# Fitting a minibinder to the kinase BtrW

A phenylalanine sits on a helix of BtrW, a serine/threonine-protein kinase from Ruminococcus, with a lysine one turn before it and a leucine one turn after. That helix, a second helix and a long loop made up most of the site for our 90-residue minibinder.

Here is the target: MPIVCVDAVKENLPNVIEFATKTLGENADGKLIFELELICEEVFVNICNYAYGENVGKAEIEVSKLSDSIVIKFIDSGKKFNPLEIAEPNIHAPLEERSIGGLGIFMTKKLSDALSYERSNGKNIFTITKNF

And here is the starting binder: ELRRFLRVENRDGEVFMLVERGRVILLLPTGRDAERLRDYFRSLGIPGMRIELVPDEDDLDSDSLLPFYLSSEEAAERVAAEVVRVIESQ

Here is the predicted structure of the unmutated complex.
Amino acid sequence: MPIVCVDAVKENLPNVIEFATKTLGENADGKLIFELELICEEVFVNICNYAYGENVGKAEIEVSKLSDSIVIKFIDSGKKFNPLEIAEPNIHAPLEERSIGGLGIFMTKKLSDALSYERSNGKNIFTITKNF
Amino acid sequence: ELRRFLRVENRDGEVFMLVERGRVILLLPTGRDAERLRDYFRSLGIPGMRIELVPDEDDLDSDSLLPFYLSSEEAAERVAAEVVRVIESQ
């Protein structure tokens, strides 16, 4: 099962994206690659910004390719935080008032076929499934 | 860090828009909607704007991504406002 471990810093985002998209192999197409890039960016950058406060911690990315899907787990040892608990944006407010936190994770929910969060053994485990 | 999200209904379903870091990313209910918006915005001749339909080679009936890459956050905000105007006018 392929896994990579990087420092949770934004400069490593390209490495995370490359790891996930390389695992697609012959199943890659432009839309799927673009969607995975957006998903990886949102999830990984949230770990970078929020998991470890001012400290530099690690993020582990585990990628499993199934016959018709890819499963990506983002694992950190930071503070407990479930991004799926962020409230949906209020679409009836004026545009400037709709700039509420959690908007990127909402787009991630729309692009993914399944999402889950688990806190286990001092780790946050955020799992994304994308069908192809 | 200007990050905005919009959910609007058009005739074919919901449109979602994310605005951040000099880009606007639309998720549209069909590829036909995406092509219409791409063509409209290209006709405006906005300097420095690149629009690329994320490919779905054979299916204009599936939802589609339409990223706009702009030269500044201010340009992205202006494009986002025009997207809202166009969608809400239809």

Every structure and outcome I describe was computed, and none was measured at the bench. Each candidate made one swap in the reference, meaning the best design up to that point.

## 1. p.Val54Asp

Were the binder to take on p.Val54Asp, the predicted result would be a loss of binding. Val54, on the binder's fourth strand, had rested against target Lys31 and Phe34, our phenylalanine. With aspartate, no reliable binding arrangement emerged, perhaps because a carboxylate is costly to bury beside an aromatic ring.

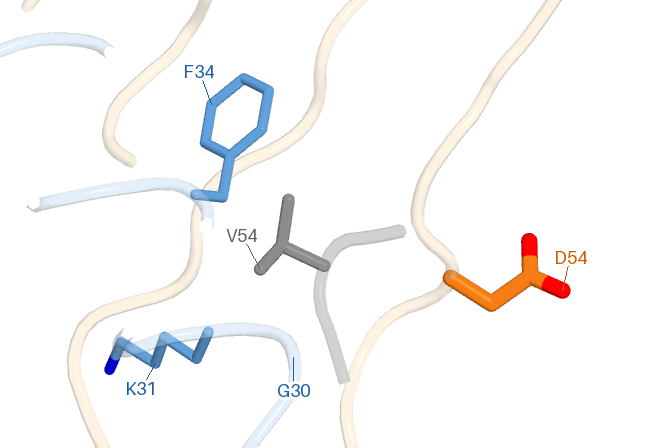
The p.Val54Asp candidate is laid onto the reference pose, with the old side chain gray, the new one orange, and target Gly30, Lys31 and Phe34 blue. Here and below, any dashes link polar atoms that lie close in one sampled model; some don't hold up in repeat predictions, and the text doesn't count them.

## 2. p.Ala81Lys

Incorporating p.Ala81Lys reduced predicted affinity. Ala81, on the binder's second helix, had no consistent contact with the target, yet the lysine candidate could not be placed with any certainty. The contacts did not explain why.

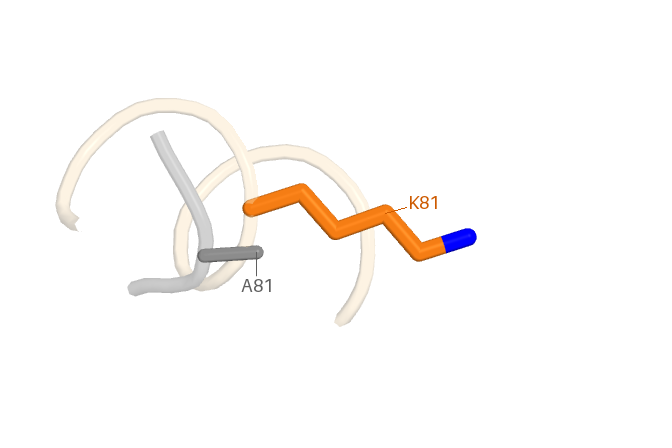
The p.Ala81Lys candidate is laid onto the reference pose, with no target residue near enough to draw.

## 3. p.Pro67Ile

Under p.Pro67Ile, the modelled interface became weaker. Pro67, on the binder's fifth strand, had leaned on target Phe34, and isoleucine left the binder's position in doubt. Proline rings stack well against aromatic faces, and a branched chain may have fitted less neatly.

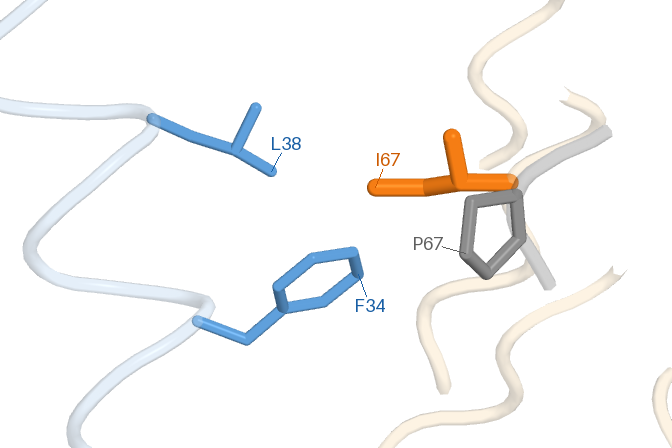
The p.Pro67Ile swap is shown beside target Phe34 and Leu38.

## 4. p.Asp56Ser

With p.Asp56Ser, the predicted result was essentially no change in binding, so the reference stayed. Asp56, in a binder loop, had no regular partner, and serine only grazed target Lys31.

Elsewhere, binder Pro55 gained a backbone-to-backbone hydrogen bond with that lysine. But binder Glu57 came near the like-charged target Asp29, and binder Arg7 lost its salt bridge to target Glu88. These changes may have cancelled out.

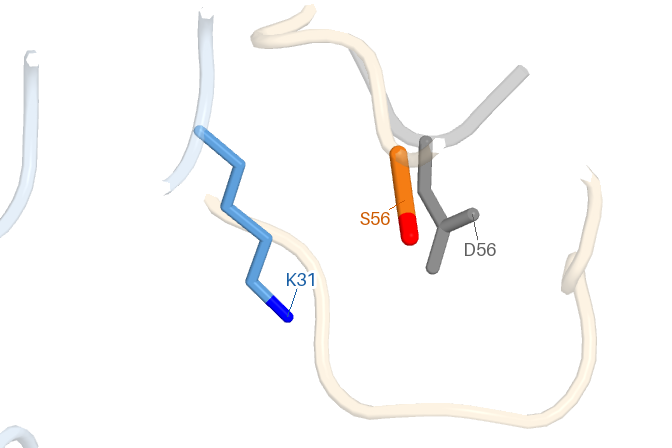
The p.Asp56Ser swap is shown beside target Lys31.

## 5. p.Glu20Ile

Incorporating p.Glu20Ile lowered the computed affinity. Glu20, on the binder's second strand, had sat near target Glu41, so you might have expected relief from repulsion. Instead, the candidate found no convincing placement, a result the contacts left unexplained.

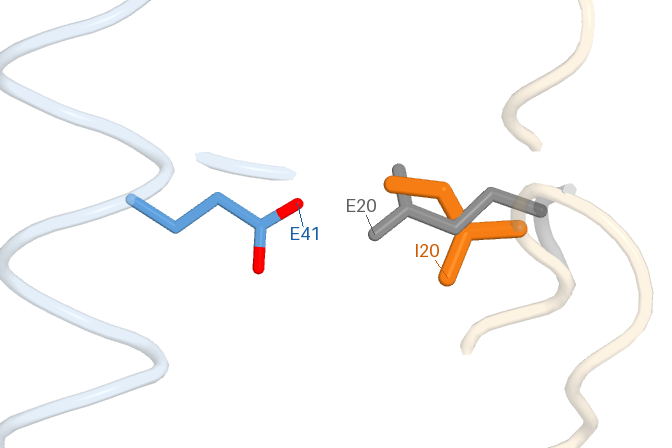
The p.Glu20Ile candidate is laid onto the reference pose near target Glu41.

## 6. p.Pro67Ala

Under p.Pro67Ala, the interface was predicted to weaken. Binder Pro67 had met target Phe34, whereas alanine gave no dependable complex. A larger and a smaller replacement had now both fallen short, suggesting that proline's ring shape or backbone restraint mattered.

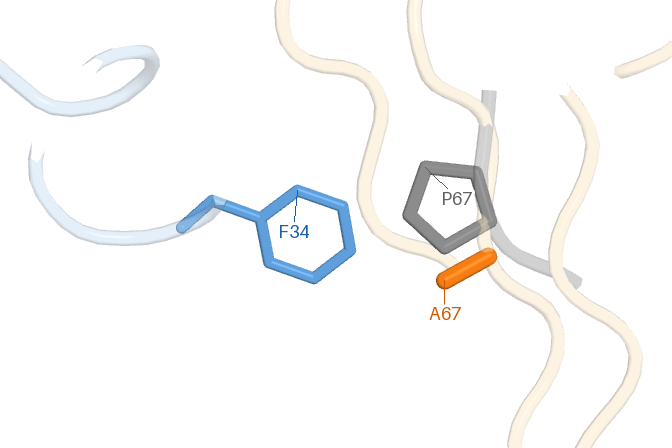
The p.Pro67Ala swap is shown with target Phe34.

## 7. p.Leu27Val

Were the binder to adopt p.Leu27Val, the expected result would be weaker binding. Leu27, on its third strand, had reached target Met107 and Leu111, but with valine the arrangement became uncertain. Valine is also hydrophobic, so the missing ingredient was plausibly reach.

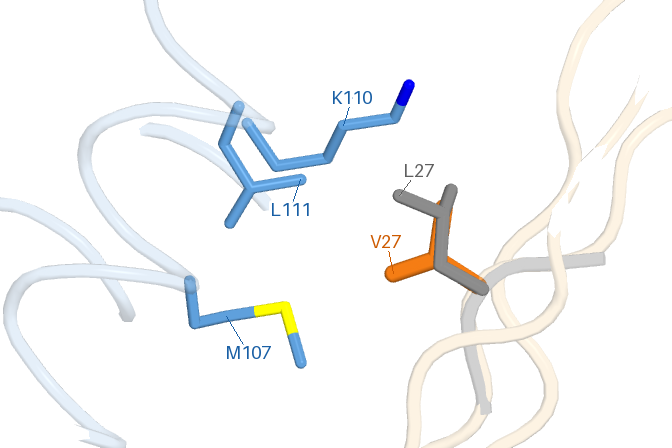
The p.Leu27Val swap is shown with target Met107, Lys110 and Leu111.

## 8. p.Val54Phe

Incorporating p.Val54Phe boosted predicted affinity, and this candidate became the reference. Phenylalanine kept valine's contacts with target Lys31 and Phe34 and extended to Gly30. Glycine leaves an open spot on a helix, which a broad ring probably covered better. Meanwhile, binder Leu65 settled against target Lys31, while binder Asp63 lost its salt bridge to that lysine.

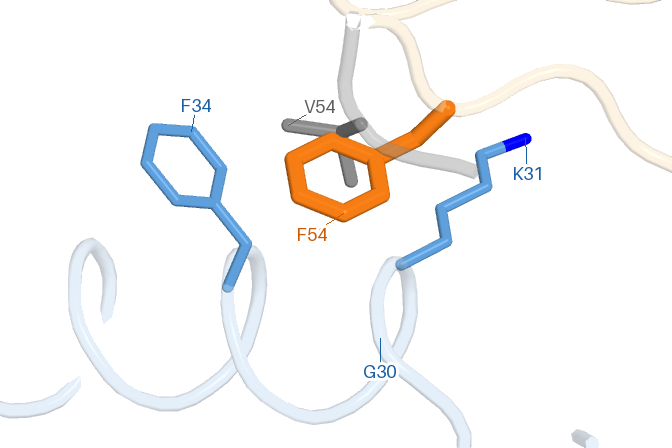
The p.Val54Phe swap is shown with target Gly30, Lys31 and Phe34.

## 9. p.Ile25Ala

Under p.Ile25Ala, the modelled interface became much weaker. Ile25, on the binder's third strand, had nestled against target Phe34 and Leu38, and the alanine candidate had no trustworthy placement. Trimming to a methyl group likely left a hole in the hydrophobic core of the interface.

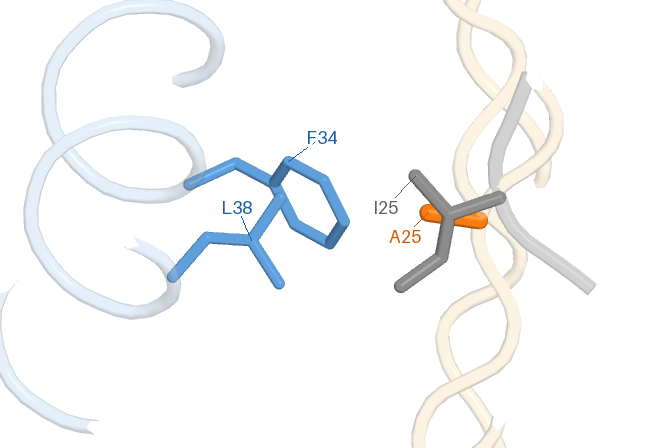
The p.Ile25Ala swap is shown beside target Phe34 and Leu38.

## 10. p.Phe54Gln

With p.Phe54Gln, the predicted result was a large loss of binding. The binder's ring had covered target Gly30, Lys31 and Phe34, and glutamine yielded no well-defined complex. A flexible, polar amide was presumably a poor substitute for that flat, nonpolar surface.

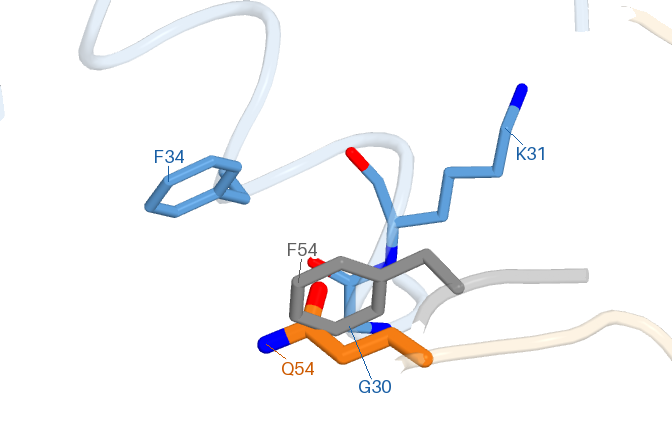
The p.Phe54Gln swap is shown with target Gly30, Lys31 and Phe34.

## 11. p.Phe54Glu

Incorporating p.Phe54Glu reduced the expected affinity. Glutamate could in principle have paired with target Lys31, but the binder's position was left unresolved. Together with the aspartate result, this suggested that packing against the lysine and its neighbours counted for more here than matching its charge.

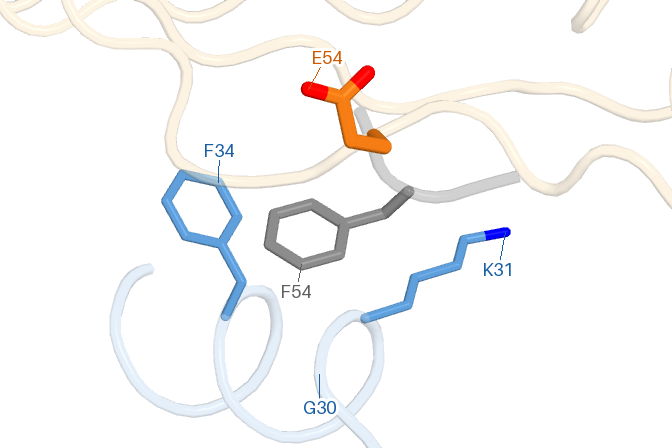
The p.Phe54Glu candidate is laid onto the reference pose beside target Gly30, Lys31 and Phe34.

## 12. p.Ala81Lys

Under p.Ala81Lys, now in a binder carrying Phe54, the predicted interface became much stronger, giving a new reference. Where alanine had no lasting contact, lysine brushed target Leu95 and Glu96. The binder also shifted, bringing its Leu18 onto target Gly104 and Met107, and its Glu20 near the like-charged target Glu42.

Lysine's light touch seemed too little to explain the gain, so the repositioning may have contributed. Notice that the same swap had hurt candidate 2, which differed from this one only at position 54. Its effect depended on the background.

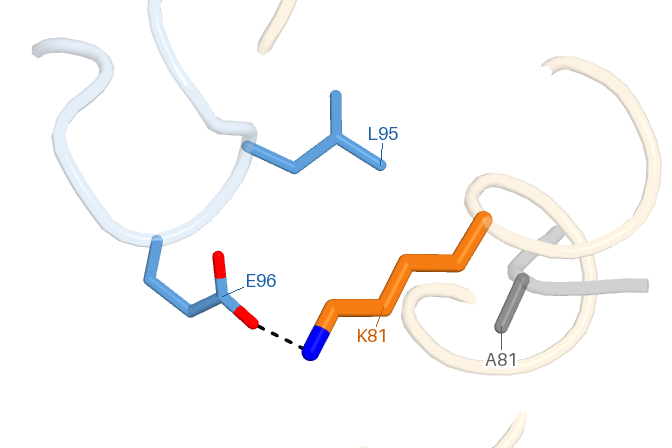
The p.Ala81Lys swap is shown beside target Leu95 and Glu96.

## 13. p.Arg3Ser

When the binder took on p.Arg3Ser, predicted binding improved, and the swap was carried forward. Arg3, in the binder's opening loop, had originally formed a salt bridge with target Glu42, but by now it merely skimmed target Leu103. Serine hydrogen-bonded to the backbone of target Ile100 and Leu103, and binder Glu1 gained a salt bridge to target Lys10. A small hydroxyl side chain probably suited this glycine-rich stretch, where backbone is easy to approach.

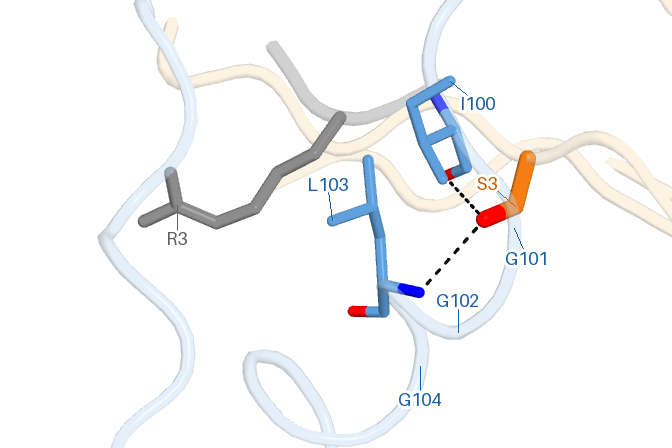
For p.Arg3Ser, the old binder is laid onto the new pose beside target Ile100 through Gly104.

## 14. p.Phe54Met

Incorporating p.Phe54Met lowered predicted affinity. Methionine still lay against target Lys31 and Phe34, but gave up Gly30. Valine had made those same contacts, which supported the idea that covering the glycine was part of the ring's advantage.

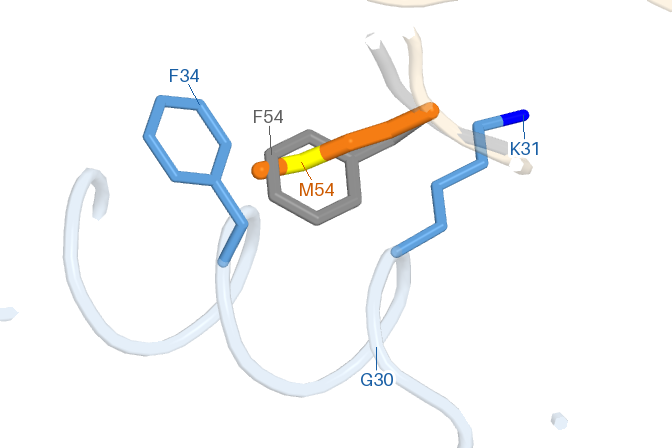
The p.Phe54Met swap is shown with target Gly30, Lys31 and Phe34.

## 15. p.Phe54Trp

Under p.Phe54Trp, the modelled interface became neither clearly stronger nor weaker, and the reference kept Phe54. Tryptophan spanned target Gly30, Lys31 and Phe34 just as phenylalanine had. Either aromatic apparently covered the patch, with no evident reward for extra size.

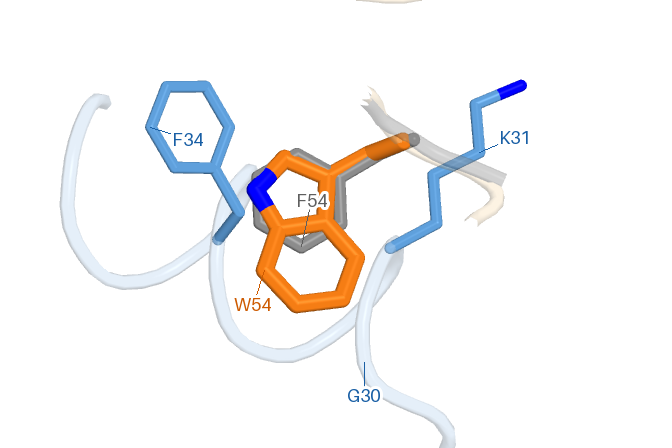
The p.Phe54Trp swap is shown with target Gly30, Lys31 and Phe34.

## 16. p.Leu2Phe

With p.Leu2Phe, the computed result was no real change in binding, and the reference stood. In the binder's opening loop, leucine and phenylalanine alike made only glancing contact with target Arg98, Ser99 and Gly101. The ring seemed to have little to settle against.

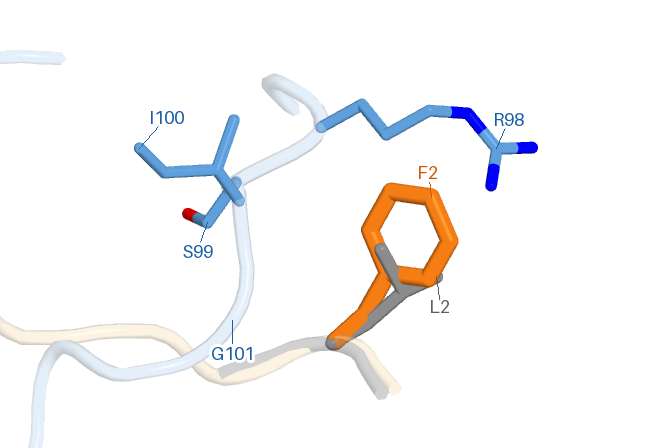
The p.Leu2Phe swap is shown with target Arg98, Ser99, Ile100 and Gly101.

## What this target wanted

The best design overall was candidate 13, carrying p.Val54Phe, p.Ala81Lys and p.Arg3Ser. It ranked far above the start, and its interface was predicted with confidence.

Here is its sequence: ELSRFLRVENRDGEVFMLVERGRVILLLPTGRDAERLRDYFRSLGIPGMRIELFPDEDDLDSDSLLPFYLSSEEAAERVAKEVVRVIESQ

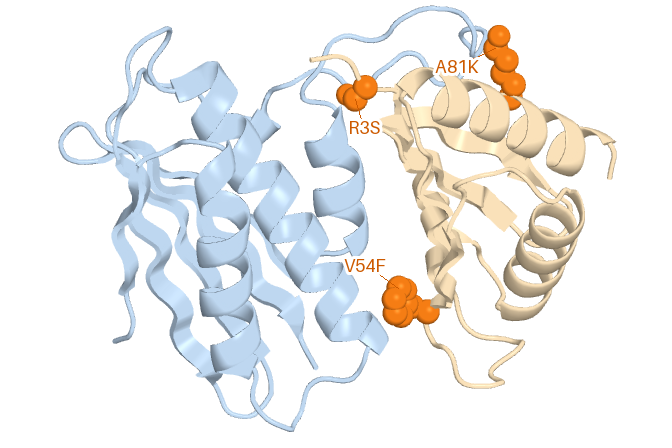
The whole final complex shows the target in pale blue and the binder in pale orange, with side chains that differ from the start as orange spheres.

The predictions favored a closely fitted nonpolar surface around target Phe34: on the binder, an aromatic ring at position 54, isoleucine at 25 and proline at 67. They also preferred leucine to valine at binder position 27, facing target Leu111.

Along the target's long loop, they favored binder Ser3, which hydrogen-bonded to backbone. With binder Phe54 present, they also favored Lys81, which ended up resting on target Leu95 and Glu96.

Other contacts were never tested by a swap. Binder Phe5, Leu18 and Leu65 supplied further hydrophobic packing, binder Arg4 hydrogen-bonded to the target loop's backbone, and binder Arg21 and Arg23 formed salt bridges with target Glu41 and Glu42.

Within the binder, the predictions argued against acidic, amide or methionine side chains at 54, against shortening Ile25 or Leu27, and against replacing Pro67. They also disfavored isoleucine at 20, even though the glutamate there sat near like charges.